# Mutational analysis of a nanobody designed against a YHS domain protein

The target was a YHS domain protein from Flavobacteriaceae.

Target sequence: MWMSFEFYGQQEAIYNEQNGFIAKGYDVVSYFEKKPEKGIFNFKVNYKGAHLMFSSQVHLELFNSDPEKYFPQYGGWCAYAMAVSGQKVHVNPKTYEIRDAKLYLFYNRYFDNTYSKWLNENPEKLGLQADKYWDQIKNSL

Starting nanobody, numbered sequentially along the chain: QVQLVESGGGLVQAGGSLRLSCAASGSTSSIYAMGWYRQAPGKQRELVAAIFNDGSTRYADSVKGRFTLSRDNAKNTVYLQMNSLKPEDTAVYYCNVSGTSSYWGQGTQVTVSS

Predicted structure:
């Protein structure tokens, strides 16, 4: 059983840590090489309270040199759900887009591929909507 | 934390019907989708049906037209009405919720005899 949830009713997590890590433990640098790979425990970083893993020392060092370049948009929550309603929804780490040098992650489960919806519903417009919701979430904290 | 309570499984003859329920409680505002998976012995767990916050539904091709998923929003409960059951529908049926996190029920056995 996960540690007692005396803390559950106090505060929602701002960043999406699935299995304890951003992008469900995938190496966020590897997305920018268009070959997303799982990280390994040897190469871990804590960045502003979020935990990340990398597949190599080189990727860990690249992240540390410019973390905001590689950190996924919207704390790693589904970009489509953020755009539509500002809801924090977990992601499939294999469903992603690099757009304008930014990493977006998407929910993709139950035959609901939100990346397909994102592409079909004007990603530039949805991105602006998601930015507004995410700013509201960050500013409320 | 979302807690799930499943019910409604059992033994039924081919051509018959069953209705499964899954009631969610706890942090239910974090739910994006609720649905059912099933797993027959020796096979991989497969999606059966899901319902989303906007009320839209998805069904596996093998159950379309025979199974209907509905939601009681006041109770955060989904119901899977299974009609025209076939022996191939025999499996353990698992409720799942997904959203901010994912949670699974313990499963309920459905057995369809010839």
């Amino acid at each position: 059983m996960w540690m007692s949830f005396e803390f559950y009713g106090q505060q929602e997590a701002i960043y999406n840590e699935q299995n304890g890590f951003i992008a469900k433990g995938y190496d966020v640098v590897s997305y920018f090489e268009k070959k997303p790979e799982k990280g390994i425990f040897n190469f871990k970083v804590n960045y502003k309270g979020a935990h990340l893993m990398f597949s190599s020392q080189v990727h860990l060092e690249l992240f540390n040199s410019d973390p905001e370049k590689y950190f996924p948009q919207y704390g790693g929550w589904c970009a489509y759900a953020m755009a539509v309603s500002g809801q924090k929804v977990h992601v499939n780490p294999k469903t992603y887009e690099i757009r304008d040098a930014k990493l977006y992650l998407f929910y993709n489960r139950y035959f609901d591929n939100t990346y397909s919806k994102w592409l079909n519903e004007n990603p530039e417009k949805l991105g602006l909507q998601a930015d507004k919701y995410w700013d509201q979430i960050k500013n409320s904290l | 934390q979302v807690q799930l309570v499943e019910s409604g499984g059992g033994l039924v003859q081919a051509g018959g019907s069953l209705r499964l329920s899954c009631a969610a409680s706890g942090s239910t505002s974090s739910i994006y989708a609720m649905g059912w998976y099933r797993q027959a012995p020796g096979k991989q767990r497969e999606l059966v049906a899901a319902i989303f916050n906007d009320g839209s539904t998805r069904y596996a091709d093998s159950v379309k037209g025979r199974f209907t998923l509905s939601r009681d929003n006041a109770k955060n409960t989904v119901y899977l009405q299974m009609n025209s059951l076939k022996p191939e529908d025999t499996a353990v049926y698992y409720c799942n919720v997904s959203g901010t996190s994912s949670y699974w029920g313990q499963g309920t056995q459905v057995t369809v005899s010839s």

All structures and effects on binding were computed rather than measured.

## 1. F52L

F52L, placed in the starting design, was predicted to be strongly favorable to binding. In CDR2, Phe52 had packed against target Tyr110 and Asp112, whereas Leu52 retained only Asp112. The smaller, nonaromatic side chain may have fitted more easily, although the contacts alone did not explain the gain. This candidate became the template.

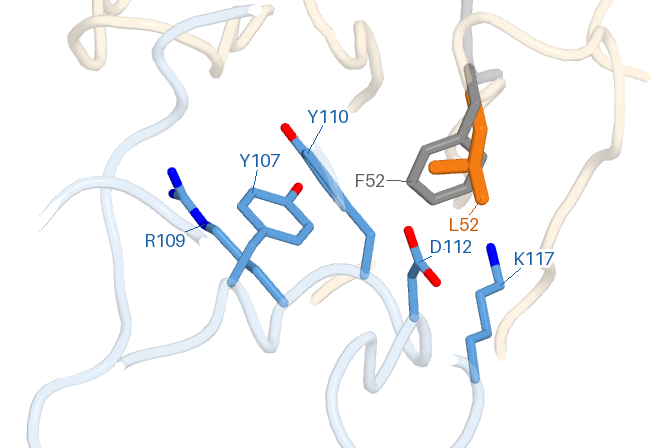
F52L near target Tyr110 and Asp112, with old side chains gray, new ones orange and target residues blue. The close-ups each come from a single predicted structure, whose polar contacts are dashed; some don't hold up in repeat predictions, and the text doesn't count them.

## 2. Y32N + S98Y

Y32N + S98Y left the binder's predicted hold far looser than the template's. Tyr32 in CDR1 had packed against target Val89 and Tyr107 and hydrogen-bonded to Asp112, while Ser98 in CDR3 had contacted target His90 and Tyr107. No reliable binding mode emerged, so the two mutations could not be assessed separately.

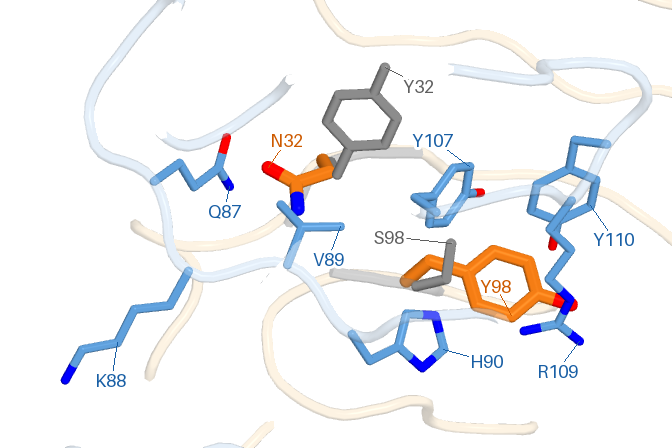
Y32N + S98Y, overlaid on the template pose near target Val89, His90 and Tyr107.

## 3. S30R

S30R likely made the nanobody a looser binder than the template. Both serine and arginine at this CDR1 position only grazed target Glu12 and Gln87, so the added charge found no steady partner. Binder Ser98 gained contacts with target His90 and Tyr110, leaving the decline unexplained.

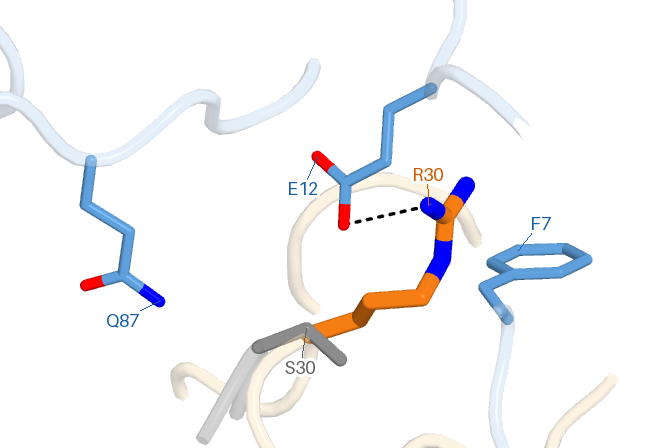
S30R beside target Glu12 and Gln87.

## 4. I31N + Y32W + A50F

The I31N + Y32W + A50F variant was likely to bind about as well as the template, which was retained. However, it docked differently. Binder positions 31, 32 and 50 had contacted target Gln87, Val89, Tyr107, Tyr110 and Asp112. Now Asn31 hydrogen-bonded to target Leu62, Ser65 and Tyr70, Trp32 brushed Leu62, and Phe50 lay against Gln57, Val58 and Glu61. The tie therefore did not show that the original site tolerated these residues.

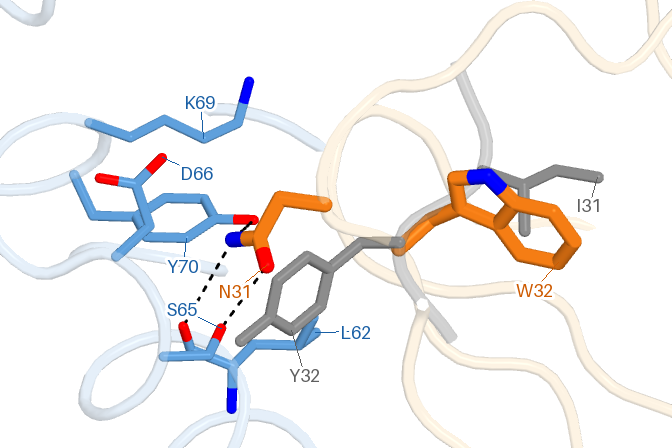
I31N and Y32W near target Leu62, Ser65 and Tyr70, with the old binder overlaid on the new pose.

## 5. M34R + G35S + S102V

With M34R + G35S + S102V, the modelled association deteriorated sharply, and no dependable pose remained. In CDR1, Met34 and Gly35 had made little or no target contact; in CDR3, Ser102 had hydrogen-bonded to target Arg109. Valine cannot make that bond, and arginine at the usually buried position 34 may have disturbed the fold.

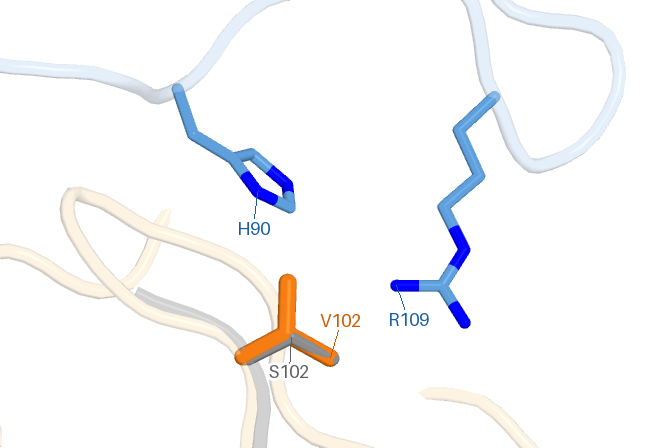
S102V, overlaid on the template pose near target His90 and Arg109.

## 6. Y32L + G99E + T100N

Y32L + G99E + T100N appeared highly unfavorable to predicted binding, yielding no credible complex. Gly99 and Thr100 in CDR3 had formed backbone hydrogen bonds with target His90 and Lys88, respectively, and Thr100 had packed against Trp77. Larger residues may have strained this pairing, but the binder also lost the ring and hydroxyl of Tyr32.

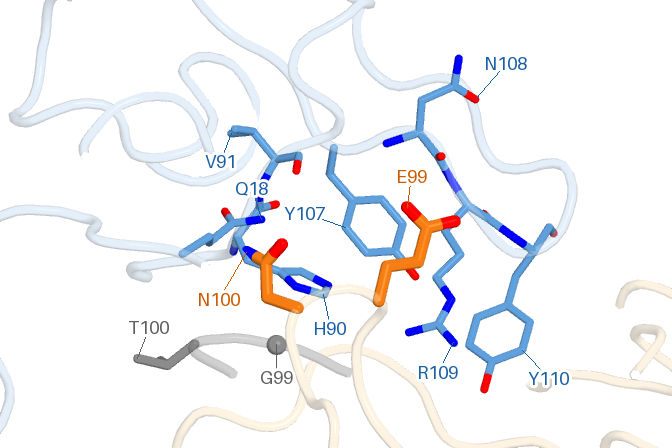
G99E and T100N, overlaid on the template pose near target His90, Tyr107 and Arg109.

## 7. S30R + T100A + S102E

S30R + T100A + S102E tightened the binder's computed hold, and this candidate became the template. Glu102 replaced serine's hydrogen bond to target Arg109 with a salt bridge and packed against His90. Ala100 kept the contact with target Trp77 and the backbone pairing with Lys88, while Arg30 engaged Gln87. The pose shifted, moving binder Ala33 and Ala50 from target Tyr110 to Phe111. Because S30R alone had been unfavorable, the gain probably depended on the CDR3 mutations, plausibly through charge pairing.

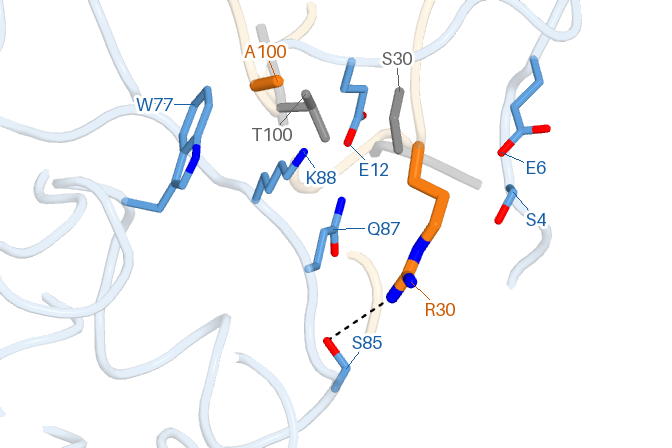
T100A and S30R near target Trp77, Gln87 and Lys88.

## 8. S27M + S29Y + I31M

S27M + S29Y + I31M likely produced a weaker binder than the template. In CDR1, neither Met27 nor Tyr29 made steady contact, whereas Ser29 had hydrogen-bonded to target Glu12. Position 31 exchanged packing against target Phe5 for a backbone bond to Gln87. Losing the Glu12 bond may have contributed, as may lost packing against target Gln87, His90 and Phe111.

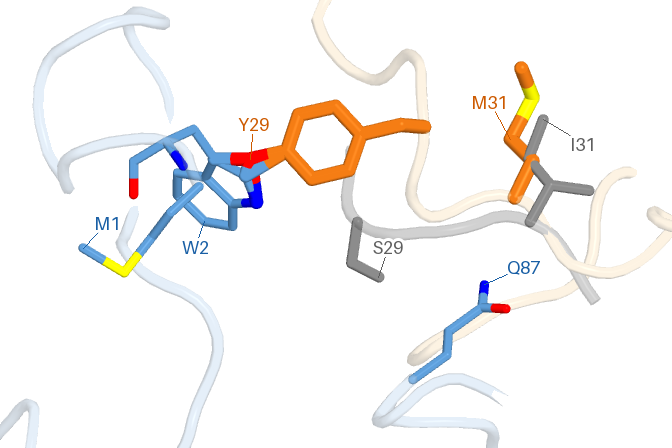
S29Y and I31M near target Met1, Trp2 and Gln87, with the old binder overlaid on the new pose.

## 9. A33N + G55D + N96R

The A33N + G55D + N96R variant was expected to bind far less avidly than the template and could not be placed reliably. Ala33 in CDR1 had rested against target Phe111, while Gly55 in CDR2 and Asn96 in CDR3 had lacked steady contacts. A polar residue beside that ring, or another positive charge near target Arg109, may have been responsible.

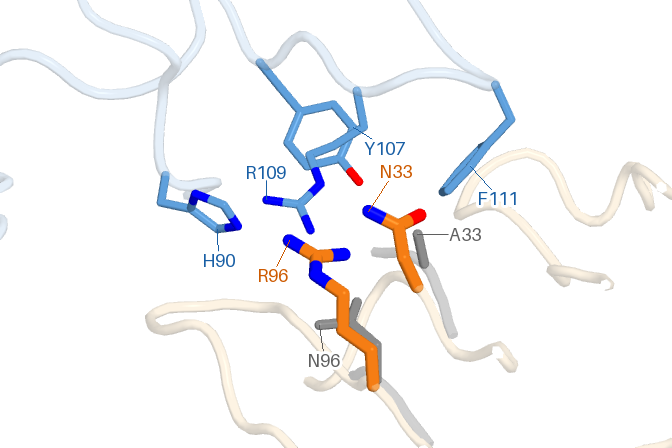
A33N and N96R, overlaid on the template pose near target Arg109 and Phe111.

## 10. S98M

With S98M, the predicted association weakened relative to the template. Met98 packed against target His90, Tyr107 and Arg109 but gave up serine's hydrogen bond to His90. Binder Ala33, Ala50 and Leu52 also lost contact with target Phe111. Hydrophobic bulk apparently did not compensate for these losses.

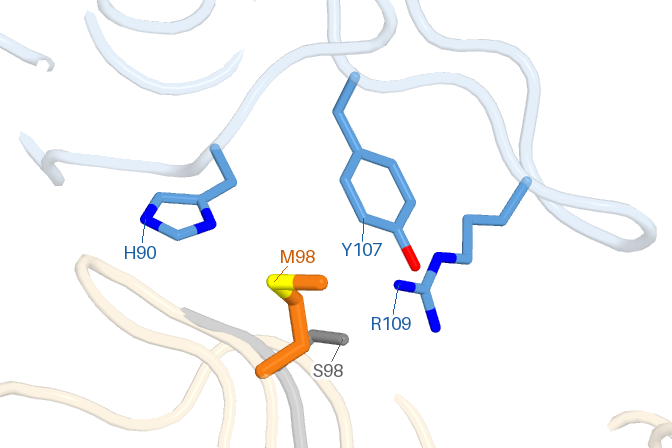
S98M among target His90, Tyr107 and Arg109.

## 11. S29R + R30K + Y32H

S29R + R30K + Y32H was computed to be markedly unfavorable to binding. Arg29 and Lys30 formed new salt bridges with target Glu12 and Glu6, respectively. His32 preserved tyrosine's contacts except that with target Gln87, but binder Ala33, Ala50 and Leu52 all left target Phe111. The added CDR1 charge pairs evidently did not offset the lost packing.

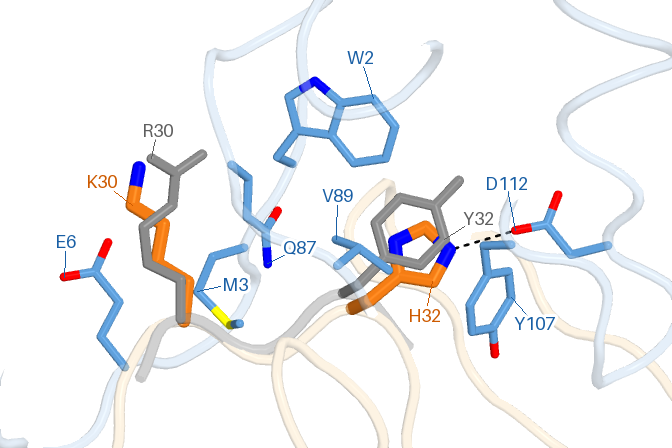
R30K and Y32H near target Glu6, Val89, Tyr107 and Asp112.

## 12. D54E + S98E

D54E + S98E left the modelled hold tighter, and this candidate became the template. Glu98 retained serine's hydrogen bond to target His90 and packing against Tyr107, and added a second salt bridge to Arg109. In CDR2, Asp54 had made no steady contact, and Glu54 only brushed target Lys117. Glu98 was thus the likelier contributor, although it was not tested alone.

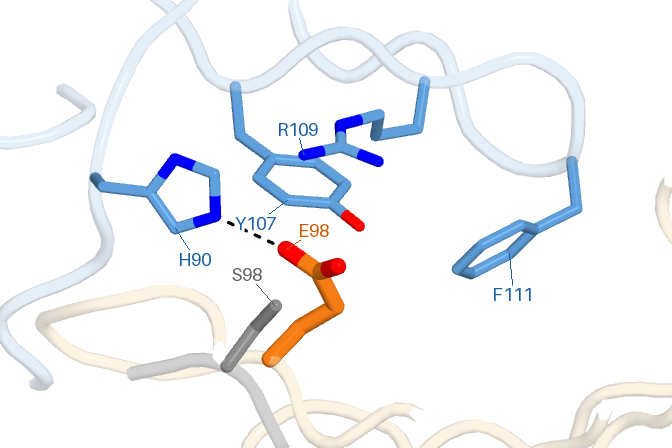
S98E among target His90, Tyr107 and Arg109.

## 13. A50W

A50W likely made the nanobody a looser binder than the template. In CDR2, Ala50 had touched only target Phe111, whereas Trp50 also reached Tyr107, Tyr110 and Asp112. However, binder Ala33 and Arg58 lost interactions with target Phe111, and Glu102 no longer packed against His90. The indole seemed to displace its neighbors.

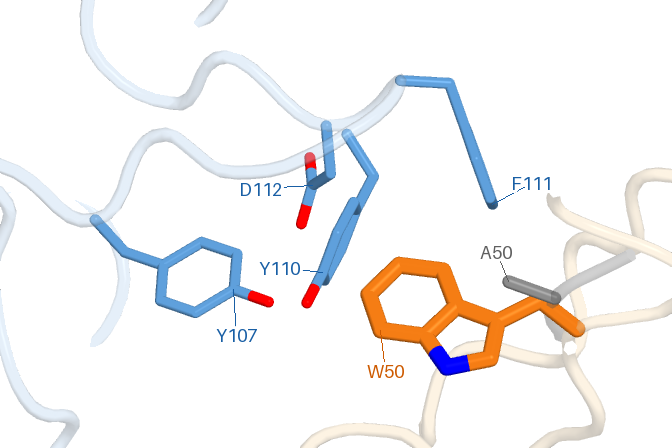
A50W against target Tyr107, Tyr110, Phe111 and Asp112.

## 14. R58S + E98M + E102Q

The R58S + E98M + E102Q variant was likely to bind much less avidly than the template, and no convincing pose was found. It removed both carboxylates that had paired with target Arg109. It also removed CDR2 Arg58, which had packed against target Phe111 and hydrogen-bonded to its backbone. Either loss could have contributed.

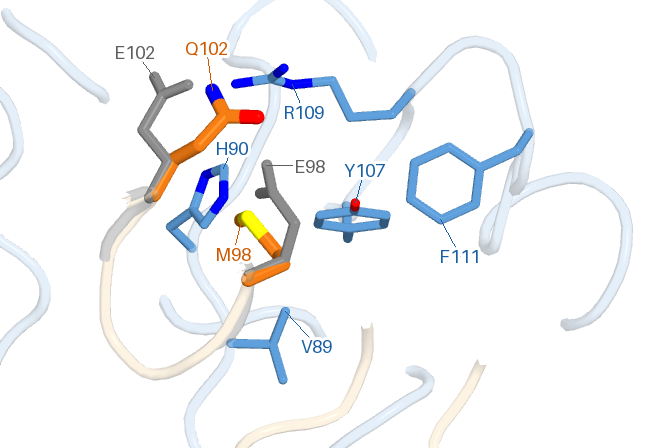
E98M and E102Q, overlaid on the template pose near target His90 and Arg109.

## 15. A33W

With A33W, the computed association deteriorated greatly. Trp33 extended alanine's contact with target Phe111 to Tyr110 and Asp112. Meanwhile, binder Leu52 left target Phe111, and Asn53 and Arg58 lost their hydrogen bonds to Gln87 and Phe111, respectively. As at position 50, a large ring apparently crowded out established interactions.

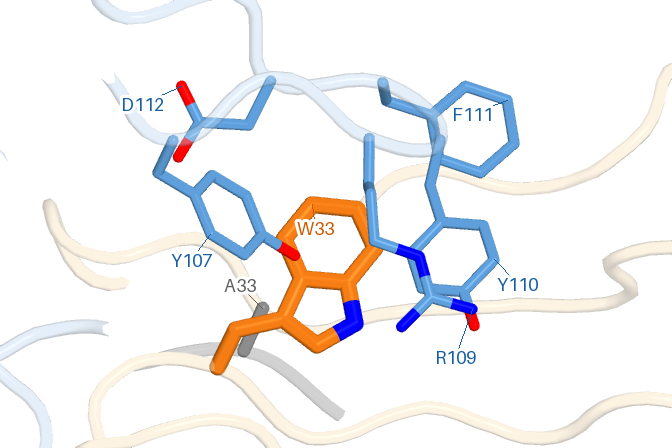
A33W against target Tyr110, Phe111 and Asp112.

## 16. Y32N

Y32N alone was predicted to be severely unfavorable to binding, leaving no trustworthy pose. Tyr32 had packed against target Gln87, Val89 and Tyr107 while hydrogen-bonding to Asp112. Asparagine was probably too short and polar to fill that space. This mutation might by itself have accounted for the result of candidate 2.

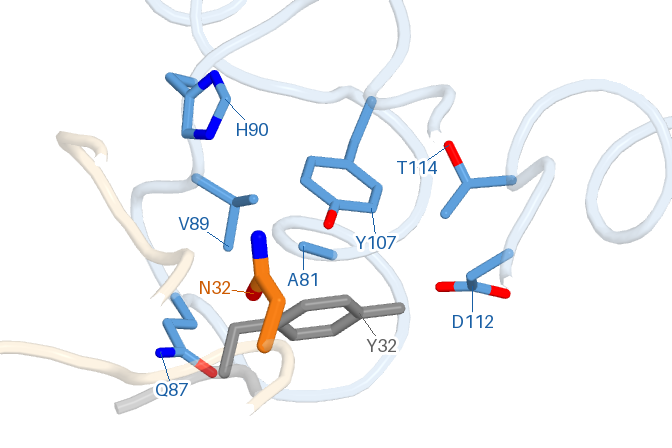
Y32N, overlaid on the template pose near target Gln87, Val89, Tyr107 and Asp112.

## 17. N53L + G99E

N53L + G99E left the expected hold far looser than the template's. In CDR2, Leu53 traded asparagine's hydrogen bond to target Gln87 for packing against Val89 and Tyr107. Glu99 still bonded to target His90, but glycine's backbone-to-backbone pairing was gone. The pose shifted, and binder Ser29 and Arg30 lost contacts with target Glu12, Ser85 and Gln87. Either mutation may have disturbed the alignment.

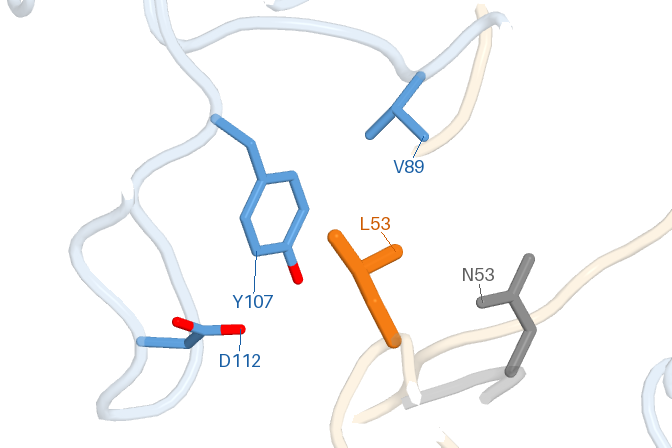
N53L near target Val89, Tyr107 and Asp112, with the old binder overlaid on the new pose.

## What the target wants from a binder

Candidate 12 was the best overall, carrying S30R + F52L + D54E + S98E + T100A + S102E. Its interface was modelled with confidence, and its predicted binding far exceeded that of the starting design.

Final sequence: QVQLVESGGGLVQAGGSLRLSCAASGSTSRIYAMGWYRQAPGKQRELVAAILNEGSTRYADSVKGRFTLSRDNAKNTVYLQMNSLKPEDTAVYYCNVEGASEYWGQGTQVTVSS

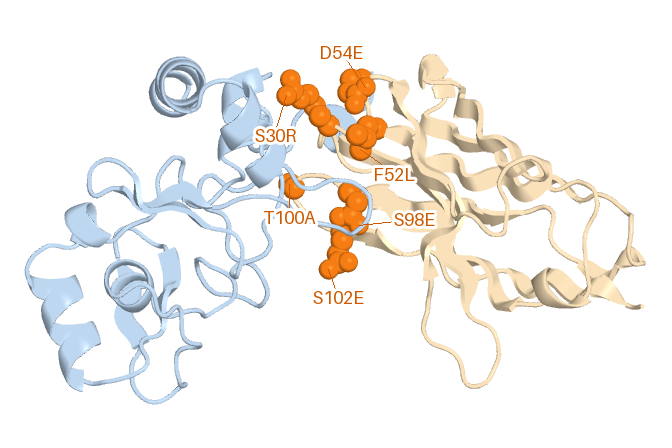
The final complex, with the target pale blue, the binder pale orange and mutated side chains as orange spheres.

The predictions favored tyrosine at binder position 32, against target Val89, Tyr107 and Asp112. In CDR3, they favored glutamates at 98 and 102 facing target Arg109, with small residues at 99 and 100 pairing with the backbone of target His90 and Lys88. Around target Phe111, they favored alanines at binder positions 33 and 50 and leucine at 52, supported by Arg58 and framework Leu47. Binder Ser29, Arg30 and Asn53 supplied hydrogen bonds to target Glu12, Ser85 and Gln87, although Arg30 was favored only in combination.

The predictions disfavored asparagine at binder position 32, tryptophan at 33 or 50, and methionine at 98. Extra contacts were consistently a poor trade when they came at the expense of the packing around target Phe111.